Designing a minibinder for the methyltransferase RsmD

The target is 16S rRNA (guanine(966)-N(2))-methyltransferase RsmD from a Spirochaetota bacterium: MRKGLKLTGGSFAGKNIKVPAKGVRPATNLVREAIFSTLFSFFENGVSRLNVLDLFAGTGSLGFEALSRGASGVTFVDSGKESVRSIRINLEDLGFKGEVIWNNVIRFLKINRALSYDLIFMDPPYRYKRCPEVVDLLKQALGAQFASVLVYERSYEKELPGFGDDNEILKRKKYGQSELLYYRI

The starting binder is: DDDDDDFFLVETVDNDSDSGSSSLRRRFRLYNYDGDDLFEISSDDNHELVNRIFEEALDYFDSQ

Predicted starting complex, target first:
Amino acid sequence: MRKGLKLTGGSFAGKNIKVPAKGVRPATNLVREAIFSTLFSFFENGVSRLNVLDLFAGTGSLGFEALSRGASGVTFVDSGKESVRSIRINLEDLGFKGEVIWNNVIRFLKINRALSYDLIFMDPPYRYKRCPEVVDLLKQALGAQFASVLVYERSYEKELPGFGDDNEILKRKKYGQSELLYYRI
Amino acid sequence: DDDDDDFFLVETVDNDSDSGSSSLRRRFRLYNYDGDDLFEISSDDNHELVNRIFEEALDYFDSQ
């Protein structure tokens, strides 16, 4: 049996999601709880009824936490076959509605226009080099009047990432060797 | 990039609005690079068939 990952909040708190045996590392319980607690600073009812985009979804843990906490829907995008399989299994096992896209994130963003998401997770793989391009394409793909919150997880670095407008940073918080950056885009 | 012949796969899981059942419907769709829908299959009572077709498509296009 594969080791499960336990959801930390919402209607499915305590339920396990299946994770790939190798190659994908989910955010820790502490990080997931911190994200969803912080989102109340930006959304009056947390993620309830929000449309969510989970880029580089991996295990889908952030998207599934959002669904458990009442998100209206989650679109998962990942280029990894095992990630997509795991997400599909968990959507079925838990009875969630959602959309799973097996595609490259850059290509997904290039072919879509007028996307409407309230909340976007971006947790790219270690040493991913194209985050500025992803953010540029994401802003182009979103509607002109849409103000979305981007949650970006990366290894801690003293310098801010070289994308976006600095006055769009809503919050920055360090957790061990990682940090969470919250952007309005 | 220059991968004009690439495809992507989308699975949507939603409520079966036609049957009045609480069961979920799974839809598999295959798209070309331009976003044209090339193939679709769905079922509210044979999820194993939809799963098998998705897995075969995933294996096929991953090997490209």

All structures and binding changes described here are computed predictions, not experimental observations.

What happens when the binder takes three mutations: aspartate 6 to histidine, valine 10 to isoleucine and leucine 58 to tyrosine? Asp6, in a loop, pairs with the target's Arg107; Val10, on the first strand, touches Glu99 and Ile101; and helical Leu58 meets Lys81, Arg85 and Trp102. Predicted binding is far weaker. The variant cannot be placed reliably, and no single mutation can be blamed.

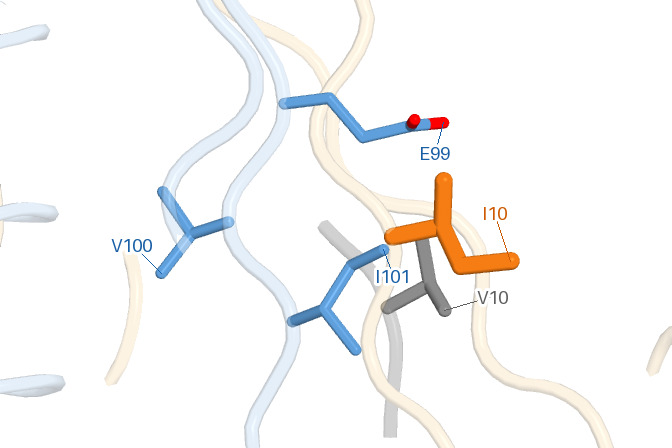
Valine 10 to isoleucine, overlaid on the earlier pose near Glu99, Val100 and Ile101, with the old side chain gray, the new one orange and target residues blue. Dashes in these pictures mark polar contacts in a single prediction; a bond that most other predictions lack is treated as absent in the text.

How does glutamate 55 to aspartate fare? This helix residue forms salt bridges with the target's Arg85 and Arg88. The variant ranks lower, and its pose is uncertain. Aspartate keeps the charge but may be too short to serve both arginines.

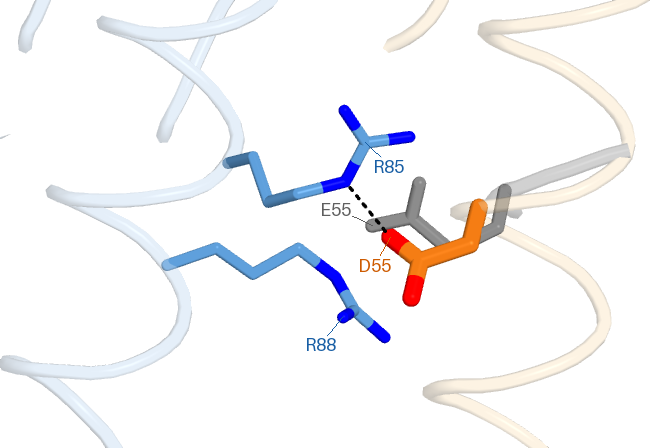
Glutamate 55 to aspartate, beside the target's Arg85 and Arg88.

What about leucine 24 to isoleucine, glutamate 55 to alanine and leucine 58 to alanine together? Leu24, in a loop, touches the target's Gly95, while the other two face its Arg85 and nearby residues. This is expected to hurt badly, and no dependable pose emerges. Stripping charge and bulk from the helix is a plausible cause, though the effects cannot be separated.

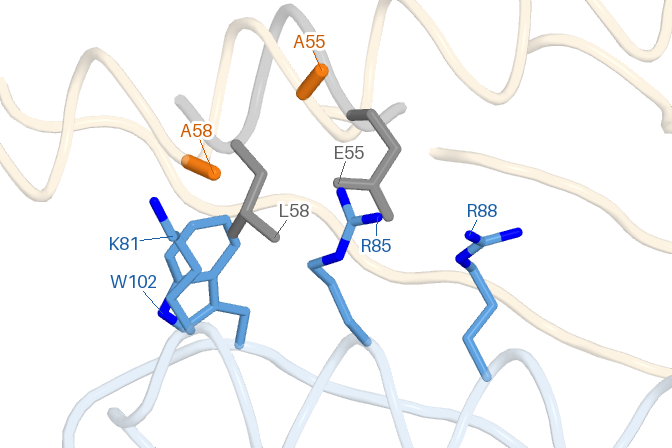
Leucine 58 and glutamate 55 to alanine, with the target's Lys81, Arg85, Arg88 and Trp102.

What does aspartate 62 to glutamate do? Near the helix's end, Asp62 pairs with the target's Lys81 and rests against Trp102. The variant is predicted to bind more weakly. Its placement is unclear, but a longer acid may fit poorly here.

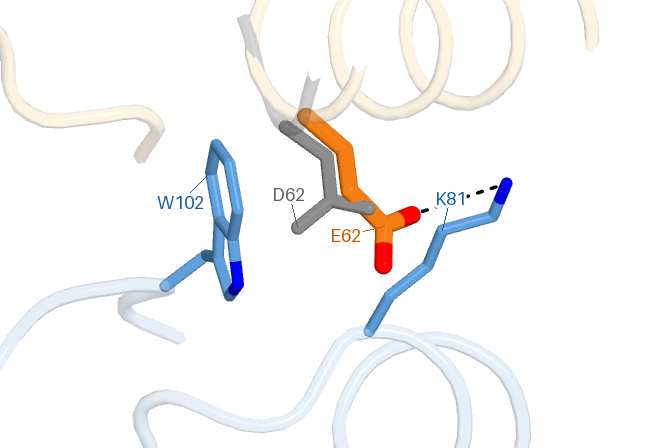
Aspartate 62 to glutamate, near the target's Lys81 and Trp102.

What follows from glutamate 11 to phenylalanine? On the first strand, Glu11 makes a salt bridge with the target's Arg88 and a backbone hydrogen bond with Val100. The variant is predicted to bind much more tightly and becomes the parent, the design that further mutations build on.

Phe11 keeps the backbone bond and lies against Arg88, perhaps favorably because an aromatic face suits arginine's flat, charged tip. The binder's Phe7 gains a backbone hydrogen bond to the target's Asn103, and Phe8 reaches its Arg107 and Phe108. The salt bridge from binder Arg29 to target Glu99 is lost.

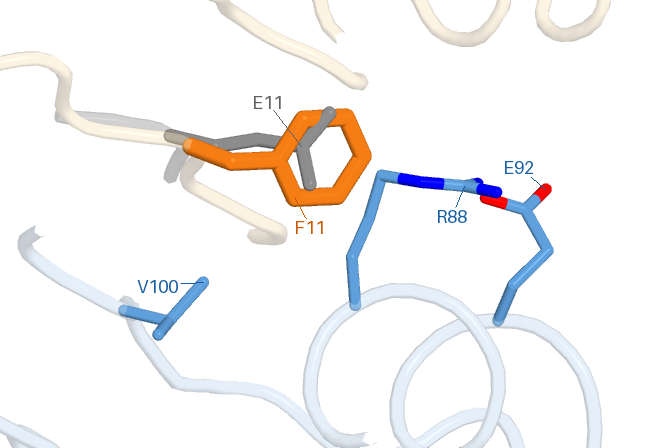
Glutamate 11 to phenylalanine, with the target's Arg88, Glu92 and Val100.

How does leucine 58 to tyrosine behave alone? Leu58 now nestles among the target's Lys81, Val84, Arg85 and Trp102. The mutation is expected to hurt greatly. No trustworthy pose results, possibly because the ring is too bulky for the site.

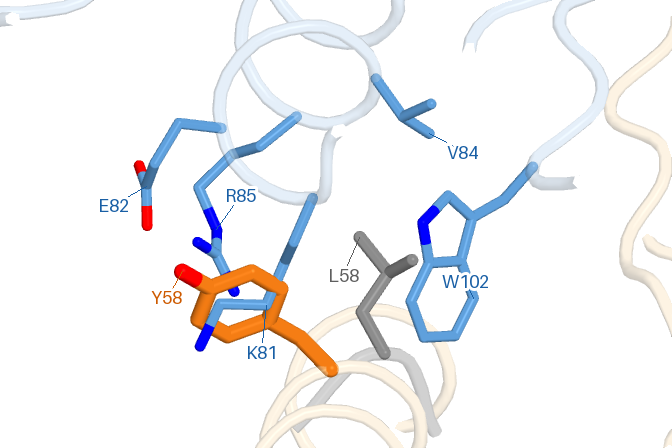
Leucine 58 to tyrosine, overlaid on the earlier pose among the target's Lys81, Val84, Arg85 and Trp102.

What comes of tyrosine 31 to proline? Tyr31, on the binder's second strand, touches the target's Ile111. The design ranks far lower, with no settled placement. Proline removes the ring and a backbone hydrogen-bond donor, so it may disrupt the binder's own sheet.

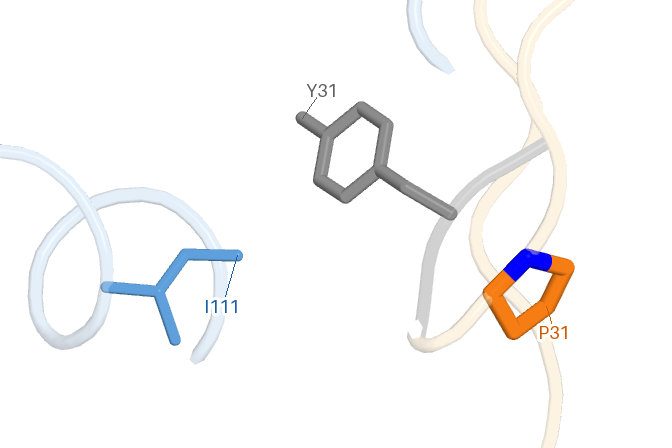
Tyrosine 31 to proline, next to the target's Ile111.

What is the effect of phenylalanine 8 to tyrosine? This first-strand ring contacts the target's Asn103, Arg107, Phe108 and Ile111. Predicted binding is stronger, and the variant becomes the parent. Tyr8 keeps only Asn103 and Ile111, and the binder's Phe7 loses its hydrogen bond, while Phe11 now also nestles against the target's Val100. These contacts do not readily explain the gain.

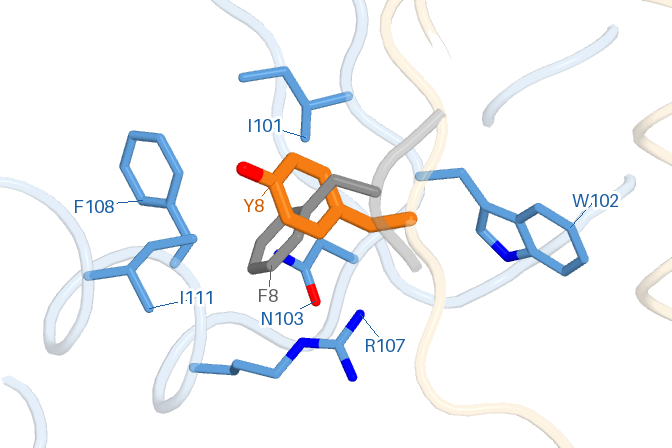
Phenylalanine 8 to tyrosine, with the target's Asn103, Arg107, Phe108 and Ile111.

How about valine 13 to isoleucine? Further along that strand, Val13 touches the target's Lys97 and bonds backbone to backbone with Gly98. Predicted binding is essentially unchanged, so the parent stays. Ile13 keeps both contacts and reaches the target's Leu91, which apparently adds little by itself.

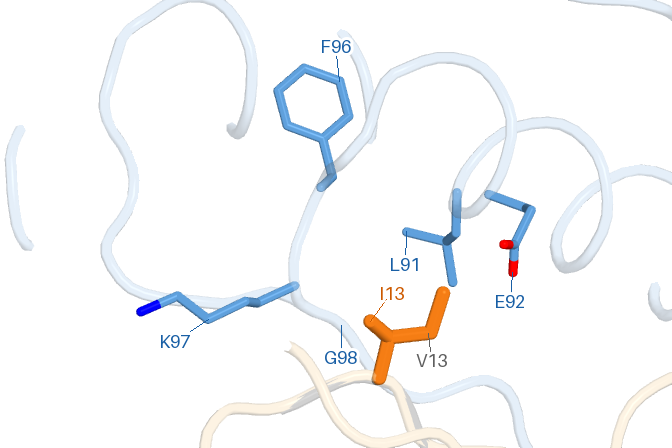
Valine 13 to isoleucine, near the target's Leu91, Lys97 and Gly98.

What if one trial combines tyrosine 8 to histidine, aspartate 14 to leucine and alanine 57 to valine? Tyr8 meets the target's Asn103 and Ile111, strand residue Asp14 grazes Lys97, and helical Ala57 has no lasting target contact. The result is expected to be a much weaker binder.

His8 hydrogen-bonds to the target's Asn103 and touches Phe108 and Ile111, while Leu14 and Val57 add no contacts. The binder's Val13 and Leu24 lose the target's Lys97, and Leu58 loses Val84. The interface seems to loosen, but the responsible mutation is unknown.

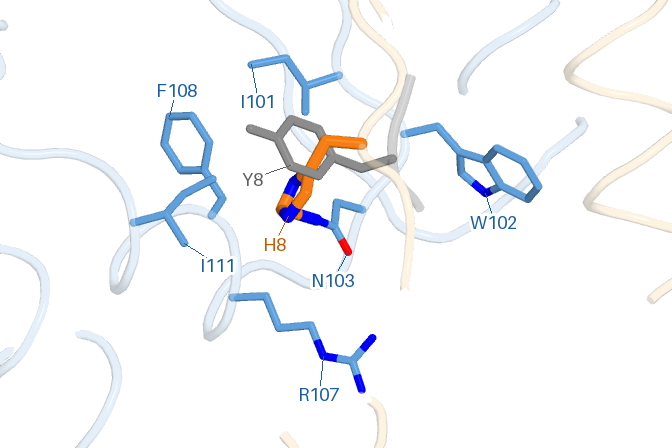
Tyrosine 8 to histidine, with the target's Asn103, Phe108 and Ile111.

What does threonine 12 to serine change? Thr12, on the first strand, hydrogen-bonds to the target's Glu99. The variant ranks about level with the parent and is not kept. Ser12 still touches Glu99 but loses the bond, suggesting that it contributes little.

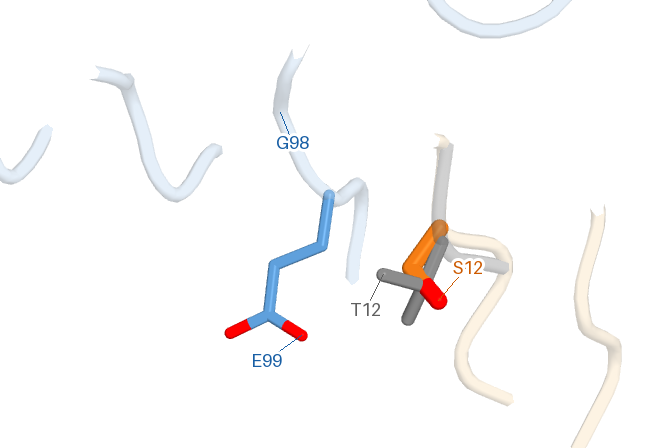
Threonine 12 to serine, beside the target's Gly98 and Glu99.

How does leucine 58 to aspartate turn out? The leucine lies between the target's Val84 and Trp102 and its positively charged Lys81 and Arg85. The variant is predicted to bind far more weakly and cannot be positioned with confidence. Despite the nearby charges, this site probably needs a hydrophobic side chain of leucine's size.

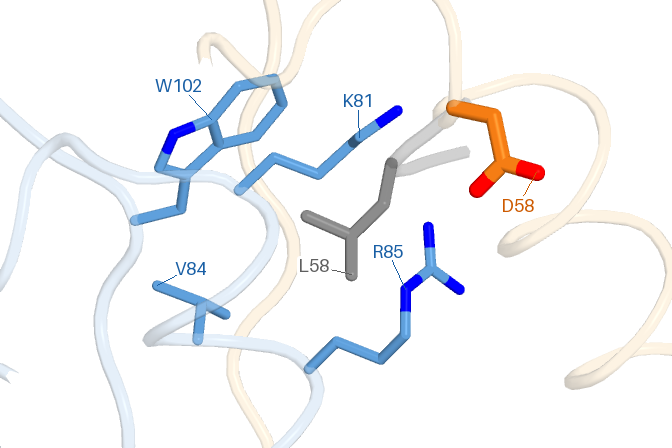
Leucine 58 to aspartate, overlaid on the earlier pose among the target's Lys81, Val84, Arg85 and Trp102.

What do valine 13 to isoleucine, glutamate 55 to aspartate and aspartate 62 to alanine do together? Val13 adjoins the target's Lys97 and Gly98, Glu55 bridges Arg85 and Arg88, and Asp62 meets Lys81 and Trp102. The combination is expected to help, and it becomes the parent.

Ile13 adds the target's Leu91, Asp55 pairs only with Arg88, and Ala62 touches Lys81 and Trp102 without a salt bridge. The binder's Asn51 loses its hydrogen bond to the target's Arg88. Singly, in earlier parents, Ile13 was neutral and Asp55 unfavorable. Ala62 is untested alone, so the credit stays with the combination.

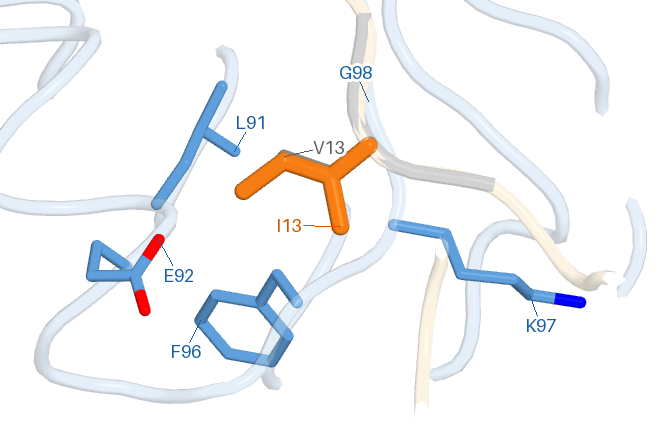
Valine 13 to isoleucine, with the target's Leu91, Lys97 and Gly98.

What of histidine 47 to asparagine, aspartate 55 to glutamine and leucine 58 to tyrosine, all in the helix? His47 brushes the target's Glu92, Asp55 pairs with Arg88, and Leu58 sits by Val84 and Trp102. Predicted binding is much weaker.

Asn47 makes no lasting contact, and Gln55 trades the salt bridge for a hydrogen bond. Tyr58 bonds to the target's backbone at Lys81 and Arg85 but leaves Trp102. The binder's Phe61 also loses that tryptophan, and Phe54 loses the target's Val84. This fits tyrosine displacing the helix, though the other mutations may contribute.

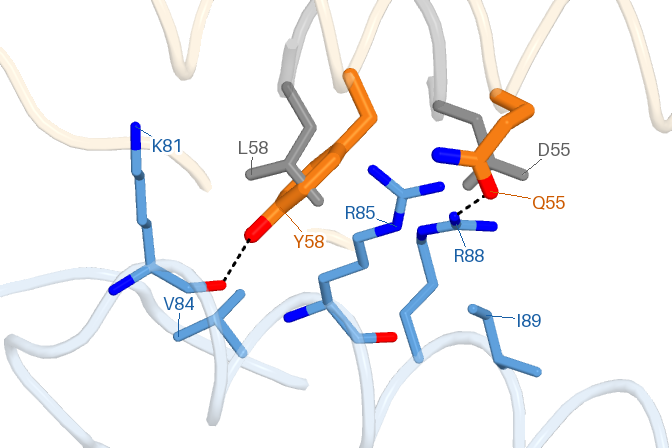
Leucine 58 to tyrosine and aspartate 55 to glutamine, with the old binder overlaid on the new pose near the target's Lys81, Val84, Arg85 and Arg88.

What happens with asparagine 51 to alanine? This helix residue touches the target's Arg88 and hydrogen-bonds to Glu92. Predicted binding holds about steady, and the parent is retained. Ala51 still touches Arg88, and the binder's Ile13 now reaches Glu92, so the hydrogen bond appears dispensable.

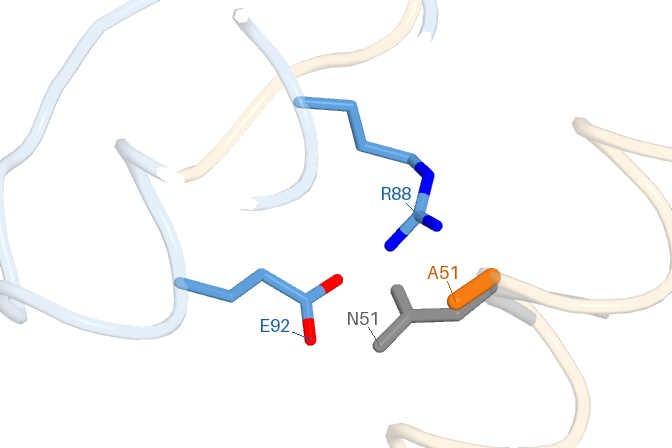
Asparagine 51 to alanine, near the target's Arg88 and Glu92.

What does glutamate 56 to arginine do? Glu56, in the helix, has no persistent target contact. The variant ranks about the same and is not adopted. Arg56 also stays clear of the target, which probably explains the indifference, although the binder's Asp55 gains a salt bridge with the target's Arg85.

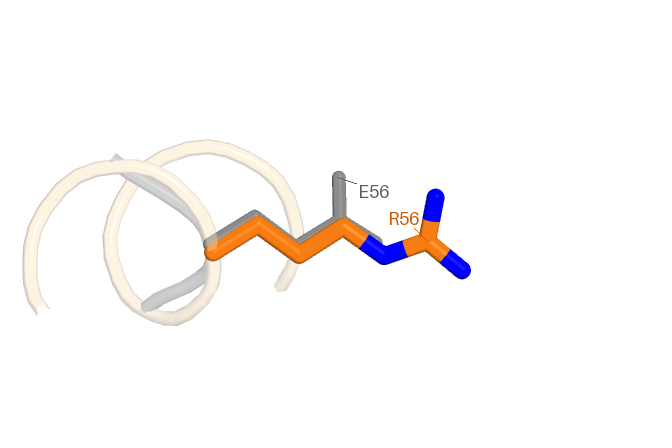
Glutamate 56 to arginine, with no target residue close enough to draw.

The best design overall carries Tyr8, Phe11, Ile13, Asp55 and Ala62. It is predicted to bind far more tightly than the start, with a confidently modelled interface: DDDDDDFYLVFTIDNDSDSGSSSLRRRFRLYNYDGDDLFEISSDDNHELVNRIFDEALDYFASQ

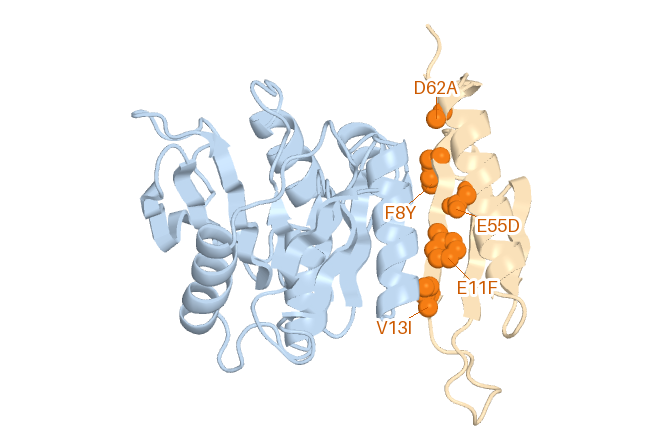
The final complex, with the target pale blue, the binder pale orange and side chains that differ from the start as orange spheres.

What does this target want from a binder? The predictions favor a strand whose positions 9, 11 and 13 pair with the target's backbone at Trp102, Val100 and Gly98. They favor phenylalanine at binder position 11, against the target's Arg88, and tyrosine at 8, against Asn103 and Ile111. On the binder's helix, Leu58, flanked by Phe54 and Phe61, covers the target's Val84 and Trp102, while acids at 55 and 59 meet its Arg88, Lys81 and Arg85.

Ile13, Asp55 and Ala62 are favored as a set, and binder positions 12, 51 and 56 tolerate the changes tried. The predictions argue against tyrosine or aspartate at 58, proline at 31 and glutamate at 62.